The target was an archaeal toxin of the VapC family, from a type II toxin-antitoxin system. Its binding site was a mostly helical surface, with hydrophobic patches interspersed among charged side chains.

Target sequence: MSEREPSKDFIDSSVFLGSLFDKDEKCFKYLDDLGYSGENIGFVSNLVFGEVLSNLVRREQIDEYLRIDLFKTLATLIDDALFQERLKNLKIEKEDLKRAKEIIEEIGHINDPADALLLAIAVNNNCNKFITIDKEIHEAKKRLSKRYKIVVESP

Starting minibinder, 67 residues: MLTRRELERAFRRIDELERRNREALRRAMADDDDEEFIRLAQIREAYGQSVLFLLGLRRDDDDRRRR

This is the structural model for those sequences.
Amino acid sequence: MSEREPSKDFIDSSVFLGSLFDKDEKCFKYLDDLGYSGENIGFVSNLVFGEVLSNLVRREQIDEYLRIDLFKTLATLIDDALFQERLKNLKIEKEDLKRAKEIIEEIGHINDPADALLLAIAVNNNCNKFITIDKEIHEAKKRLSKRYKIVVESP
Amino acid sequence: MLTRRELERAFRRIDELERRNREALRRAMADDDDEEFIRLAQIREAYGQSVLFLLGLRRDDDDRRRR
Repeated sequence: MSEREPSKDFIDSSVFLGSLFDKDEKCFKYLDDLGYSGENIGFVSNLVFGEVLSNLVRREQIDEYLRIDLFKTLATLIDDALFQERLKNLKIEKEDLKRAKEIIEEIGHINDPADALLLAIAVNNNCNKFITIDKEIHEAKKRLSKRYKIVVESP
Repeated sequence: MLTRRELERAFRRIDELERRNREALRRAMADDDDEEFIRLAQIREAYGQSVLFLLGLRRDDDDRRRR
């Protein structure tokens, strides 16, 4: 059997949130399977964890006890994946700023500098896929693939 | 060890700081202020690290704590 490099999948906050709230369970199953088969390895940034927290806090229909429990559930999943090296945490580098500006100027549909920064980190670290359920990022899929060879994909 | 109420209070504070940072990040980009943008991005990264710390995940220290 030929050896292959695993796909480097950058995972945004929408996937972690989808694993908690989406009815169709695609995000949950994607994260549950991540990195076990040798077909992929996950990548994130600390920026993603801040976005997850901010989203959970802003969900006013969730009481404070449930919110804490949901965070602890995600933390356990993330901690296990990091410990087992199925997920890697990427640091921001100065070059990511230059790339984020380029993305906003050239790609279109990516108007939020925070989103552009995540894409920039993924591109600069040679990620093959950007895993998201964010529809605005999906609108940029063809341009991102053409310009940077990174594939925007849903779980 | 933080109580649930202390955790919730910290989470709300981090959310407030994250929202202010996101708006400042947009302004720095619009003003073409590269030094401010990278400073805000690094602060934003620190908010994420604080989330990991509050949840009991290991934070990245100097090599003295590597496993």

The binder engaged this site with two helices. Its L7, F11, I14, V51, L52 and L55 covered the patch formed by target F49, L53, I68, F71 and A75, while its M29 and F37 lay in the region of target L97, I104 and P113. All structures and binding outcomes described here were computed, and none was measured experimentally. Each round mutated the running best, initially the starting design, and was compared with it.

## Round 1: I14V+L25F+E45K+L55M

For the I14V+L25F+E45K+L55M variant, the predicted binding affinity declined sharply. Beforehand, binder I14 had touched target L53, L25 had grazed target P113 and A114, E45 had hydrogen-bonded to the backbone of target I92, and L55 had rested against target F71 and A75. The variant could not be placed reliably, and no single mutation could be blamed. All were discarded.

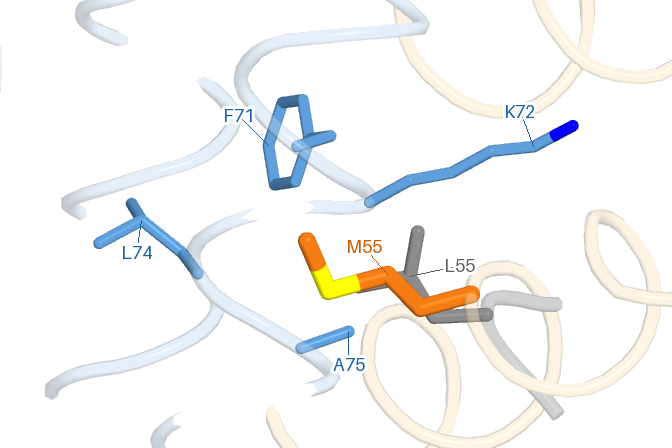
L55M, with the variant overlaid on the earlier pose, showing the old side chain in gray, the new one in orange and target F71, K72, L74 and A75 in blue. Here and below, any dashes link polar atoms that lie close in one sampled model; the discussion ignores those that don't recur across predictions.

## Round 2: R5K

The R5K variant showed essentially unchanged predicted binding to the target. Both side chains were positive and only brushed target E64, consistent with a peripheral role for this position in the first helix. R5 was retained.

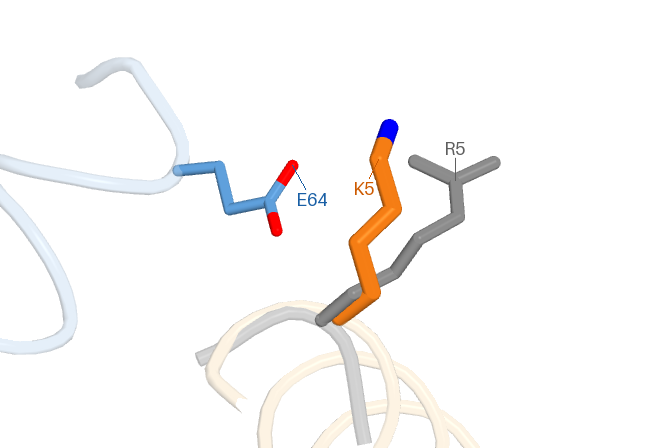
R5K beside target E64.

## Round 3: D15W

When D15W was introduced, the modelled complex was weaker. The aspartate, in the first helix, had touched target S54 and V57 and hydrogen-bonded to the serine. Tryptophan lost that bond but also reached target R58, and binder R12 gained contact with target V57. The wider contact apparently did not repay the cost of fitting so large a ring, and the mutation was dropped.

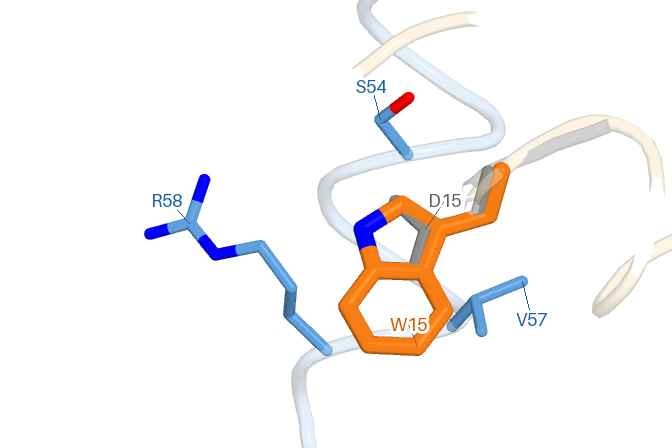
D15W with target S54, V57 and R58.

## Round 4: F37W

For the F37W variant, the computed affinity fell steeply. Binder F37, in the second helix, had bridged target L97 and P113, whereas tryptophan touched target L97 and A100. Binder R22 and D34 also lost their packing against target A114 and L97, respectively, suggesting that the larger ring unsettled its surroundings. F37 was kept.

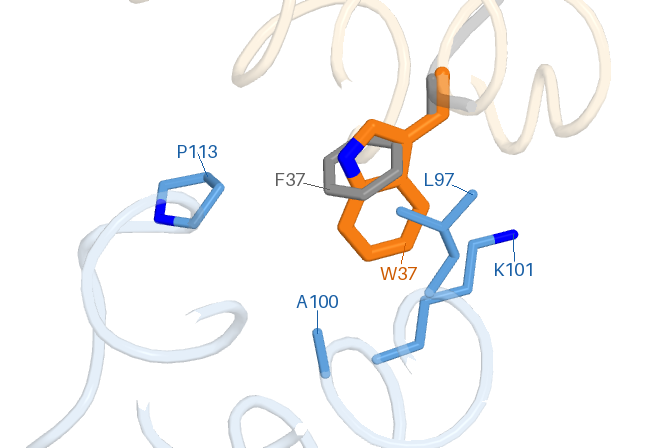
F37W with target L97, A100, K101 and P113.

## Round 5: D15Y

The D15Y variant showed about the same predicted binding as the running best. Like tryptophan, tyrosine touched target S54, V57 and R58 without the aspartate's hydrogen bond. Its smaller ring, or a new salt bridge between binder R59 and target D79, may explain why it was better tolerated. It was not carried forward.

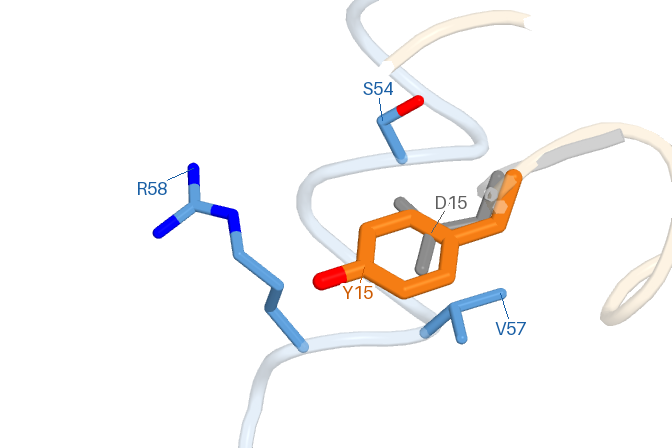
D15Y with target S54, V57 and R58.

## Round 6: V51T

With V51T, the predicted complex was weaker. Threonine preserved the valine's contact with target L53 from the second helix, but binder L57 lost contact with target D79. Because the two side chains are similar in shape, the likely cost was a polar hydroxyl placed against a hydrophobic surface. V51 stayed.

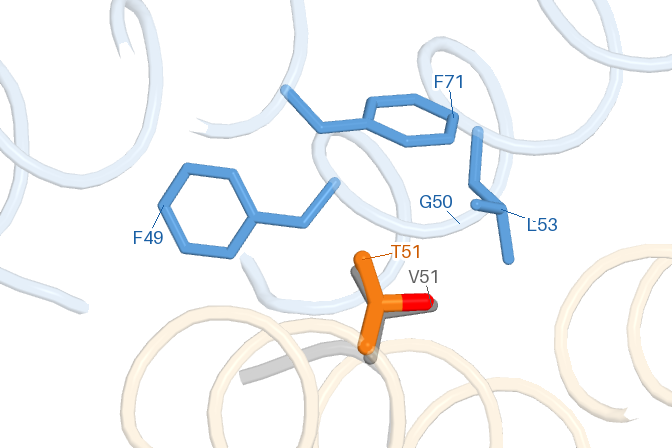
V51T among target F49, G50, L53 and F71.

## Round 7: R44F

For the R44F variant, the predicted affinity dropped greatly. Binder R44, in the second helix, had lain against target L47, and no dependable bound arrangement emerged with phenylalanine. A rigid, neutral ring may have been a poor substitute for a flexible, charged side chain. The mutation was rejected.

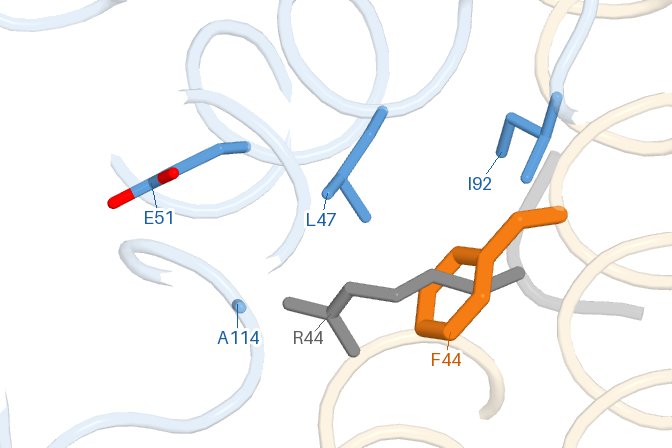
R44F with target L47, E51, I92 and A114.

## Round 8: M29Y

The M29Y variant showed little change in predicted binding. Tyrosine, late in the first helix, covered target K101, I104 and P113 as methionine had, while binder E18 lost its hydrogen bond to target S54. The position seemed to have room for a ring without benefiting from one, and M29 was retained.

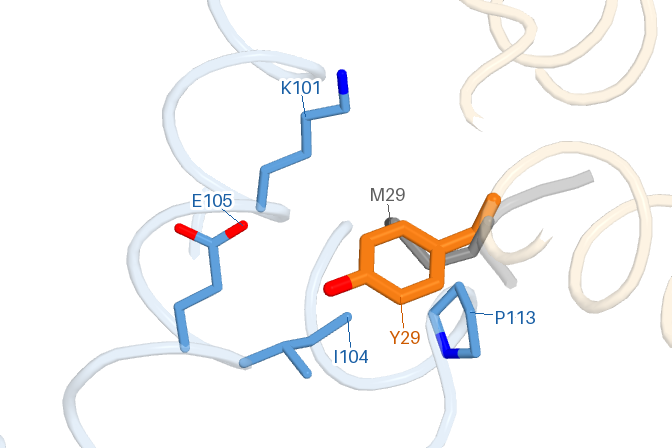
M29Y with target K101, I104, E105 and P113.

## Round 9: R44Y

When R44Y was introduced, the computed complex was much weaker. The arginine that had touched target L47 again gave way to a ring, and again the binder's placement was uncertain. An added hydroxyl thus offered no rescue, although the effects of shape and lost charge could not be separated. The starting design remained the running best.

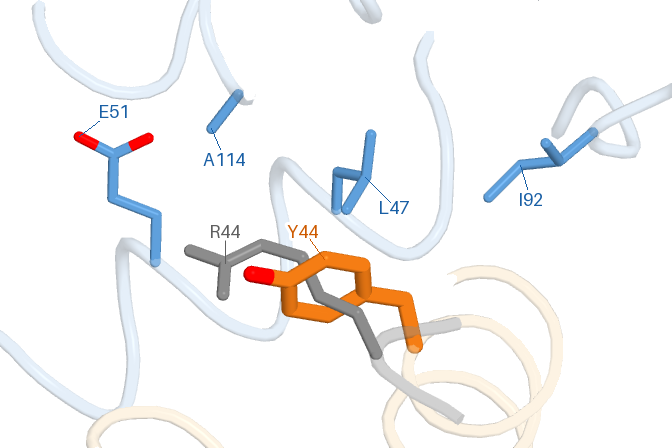
R44Y with target L47, E51, I92 and A114.

## Round 10: D15A

For the D15A variant, the predicted affinity improved. Alanine gave up the hydrogen bond to target S54 but still touched target S54 and V57. Binder E18 now packed against that serine, and binder R44 formed a salt bridge with target E51. A small, helix-favoring residue probably avoided partly burying a charge without adding the bulk of tyrosine or tryptophan. This variant became the running best.

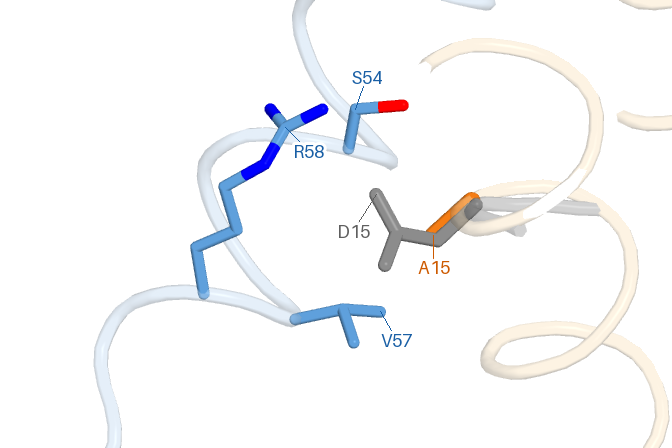
D15A with target S54, V57 and R58.

## Round 11: R4E+I14V+A15G+R26A

The R4E+I14V+A15G+R26A variant showed greatly reduced predicted binding. Binder R4 had engaged target Y65 and I68 and paired with target D69; glutamate exchanged all this for a salt bridge to target K72. Binder G15 hydrogen-bonded to target S54 through its backbone but lost alanine's packing, while binder V14 and A26 still touched target L53 and P113, respectively. Binder L57 also lost contact with target A75 and D79. The charge reversal and a helix-loosening glycine were plausible causes, but neither was isolated. The set was discarded.

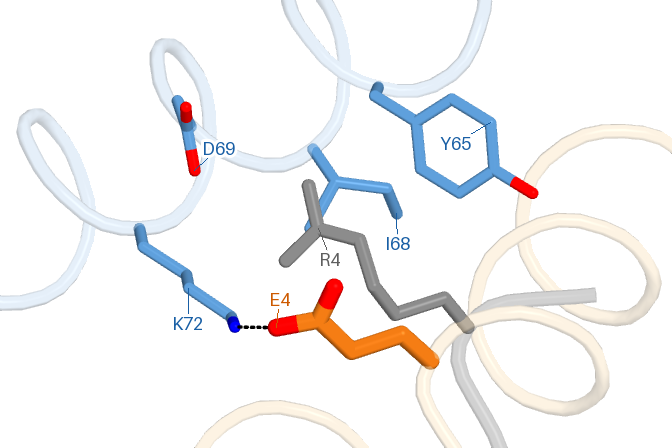
R4E with target Y65, I68, D69 and K72.

## Round 12: R4F+E8Y+A15Y+R64W

With R4F+E8Y+A15Y+R64W, the modelled complex was far weaker. Every new ring found a surface: F4 and Y8 around target E64 and I68, Y15 on target S54, V57 and R58, and W64 on target L82. However, binder positions 4, 8 and 18 lost their salt bridges to target D69, R67 and R58, respectively. Aromatic contact apparently failed to make up for these pairings, though individual effects were unresolved. None of the mutations was kept.

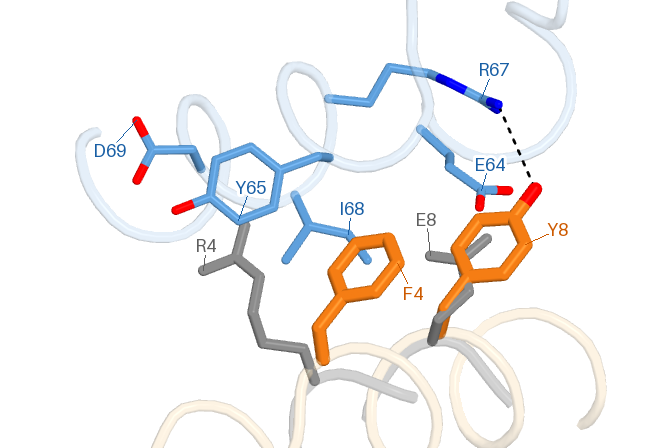
R4F+E8Y with target E64, Y65, R67, I68 and D69.

## Round 13: R64F

For the R64F variant, the computed affinity held roughly steady. Neither residue made lasting contact with the target from this position in the binder's tail, which probably explained the indifference. R64 was retained.

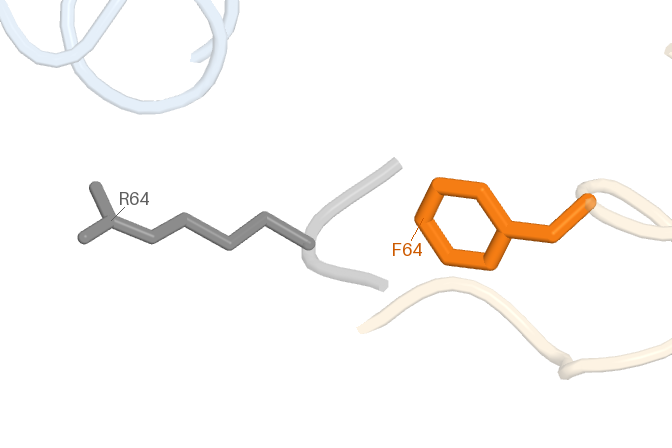
R64F, with the old binder overlaid on the new pose and no target residue near enough to be drawn.

## Round 14: E8M

The E8M variant showed improved predicted binding. The glutamate, in the first helix, had paired with target R67 but also sat near the negative target E64. Methionine instead packed against target L56, V57, E64 and I68, and binder R12 gained a salt bridge to target E64. Hydrophobic contact and relief of repulsion likely outweighed the polar interactions lost here and at binder R4 and E18. E8M joined D15A in the running best.

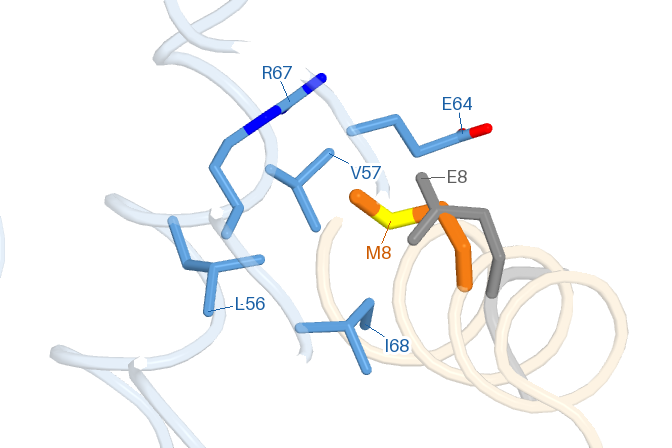
E8M with target L56, V57, E64, R67 and I68.

## Round 15: A41L

When A41L was introduced, the predicted complex was much weaker. The alanine, in the second helix, had only skimmed target L47, I92, L97 and L117. Leucine packed against target L117, but binder R22 lost its contact with target A114 and its salt bridge to target D115. The apparent gap may have been too small for leucine, and A41 was kept.

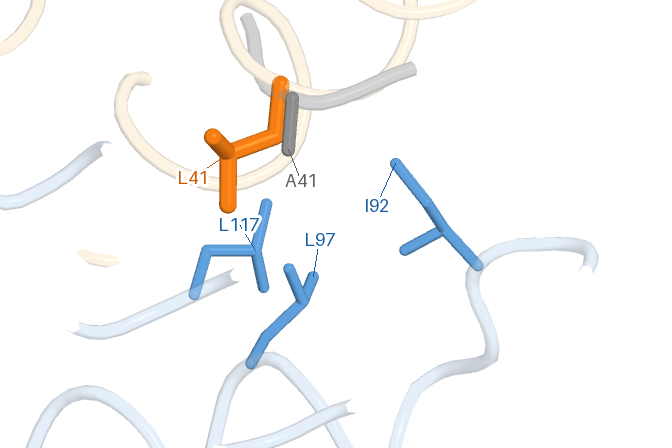
A41L with target I92, L97 and L117.

## Round 16: E18R+R26K+R58S+R59Q

For the E18R+R26K+R58S+R59Q variant, the predicted affinity rose. In the first helix, R18 kept the glutamate's hydrogen bond to target S54, packed against target G50, bonded to its backbone and formed a salt bridge with target E51, which binder R44 relinquished. Binder K26 still touched target P113 but lacked the arginine's pairing with target D112. Binder loop positions 58 and 59 had no stable contacts before or after. E18R was the most plausible contributor, although it was not tested alone. All four mutations entered the running best.

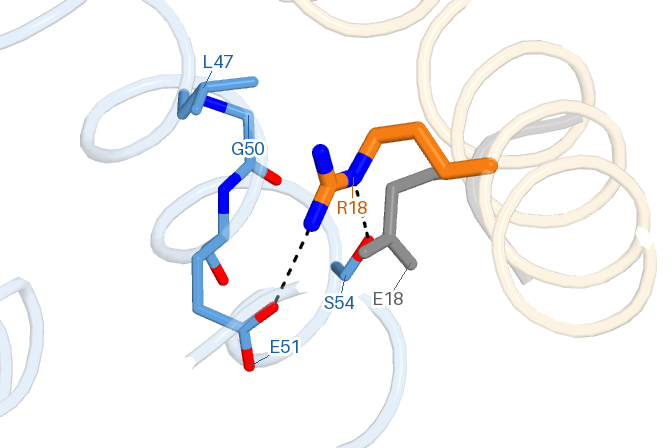
E18R with target L47, G50, E51 and S54.

## Round 17: R18D

The R18D variant showed sharply reduced predicted binding. Aspartate retained the hydrogen bond to target S54 but lost the interactions with target G50 and E51, and a new salt bridge from binder R22 to that glutamate did not compensate. This single mutation supported the inference that a long, positive side chain suited the position. R18 stayed.

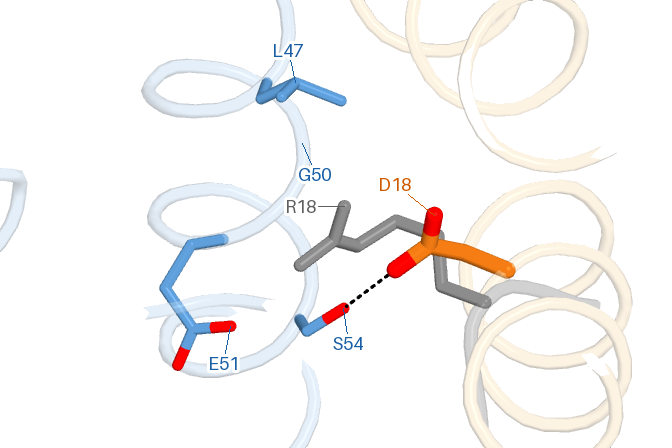
R18D with target L47, G50, E51 and S54.

## Round 18: I38L+R44P+L55F+Q59L

With I38L+R44P+L55F+Q59L, the computed complex was far weaker. Binder L38 packed against target K94 and L97, where isoleucine had only grazed the lysine. P44 touched target I92 as well as L47, F55 traded target K72 for F49 and I78, and L59 found no steady partner. Meanwhile, binder M8 and F11 lost contact with target L56 and I68, respectively, and binder R18 lost its bond to the backbone of target G50. Proline may have distorted the second helix, but its effect was not isolated. The set was rejected.

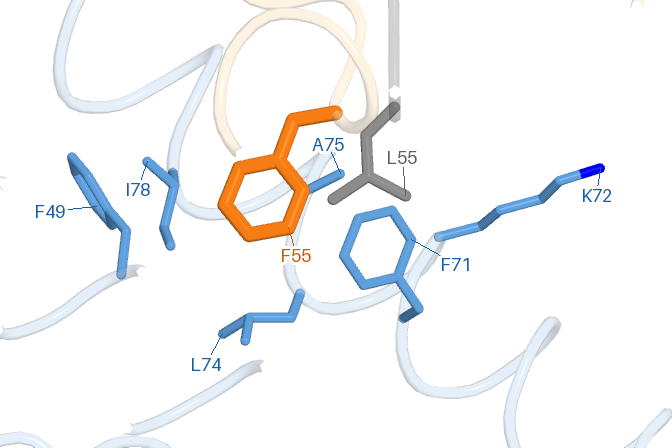
L55F with target F49, F71, K72, L74, A75 and I78.

## The final design

The best design overall came from round 16 and carried E8M+D15A+E18R+R26K+R58S+R59Q. Its predicted binding was far better than that of the starting design, and its interface was modelled with confidence.

Final sequence: MLTRRELMRAFRRIAELRRRNREALKRAMADDDDEEFIRLAQIREAYGQSVLFLLGLSQDDDDRRRR

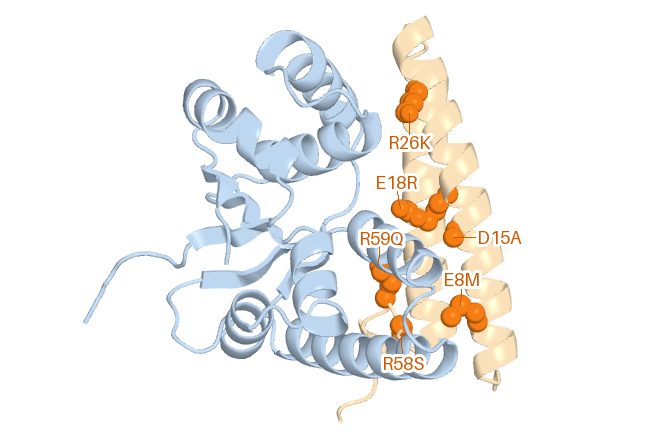
The whole final complex, with the target in pale blue, the binder in pale orange and the side chains that differ from the start as orange spheres.

## What the target wanted from a binder

The predictions favored a hydrophobic core, with binder L7, F11, I14, V51, L52 and L55 covering the surface around target L53, I68 and F71, and methionine at position 8 extending it toward target L56. Alanine was the best residue tried at position 15, facing target V57. Near target L97 and P113, phenylalanine was preferred to tryptophan at binder position 37, while position 29 accepted methionine or tyrosine.

Around these patches, the favored design matched the target's charges. Binder R18 paired with target E51, R4 with target D69, R12 with target E64, R22 with target D112, and D32 and D34 with target K101. In the second helix, R44 lay against target L47 and E45 bonded to the backbone of target I92.

The predictions argued against tryptophan at binder positions 15 and 37, leucine at 41, aromatic rings at 44, polar threonine at 51 and a short acid at 18. Glycine or proline within the helices and charge reversal at position 4 were also suspect, though tested only in combinations. Extra contact from a larger side chain was a poor guide to predicted affinity, particularly when established interactions were lost elsewhere.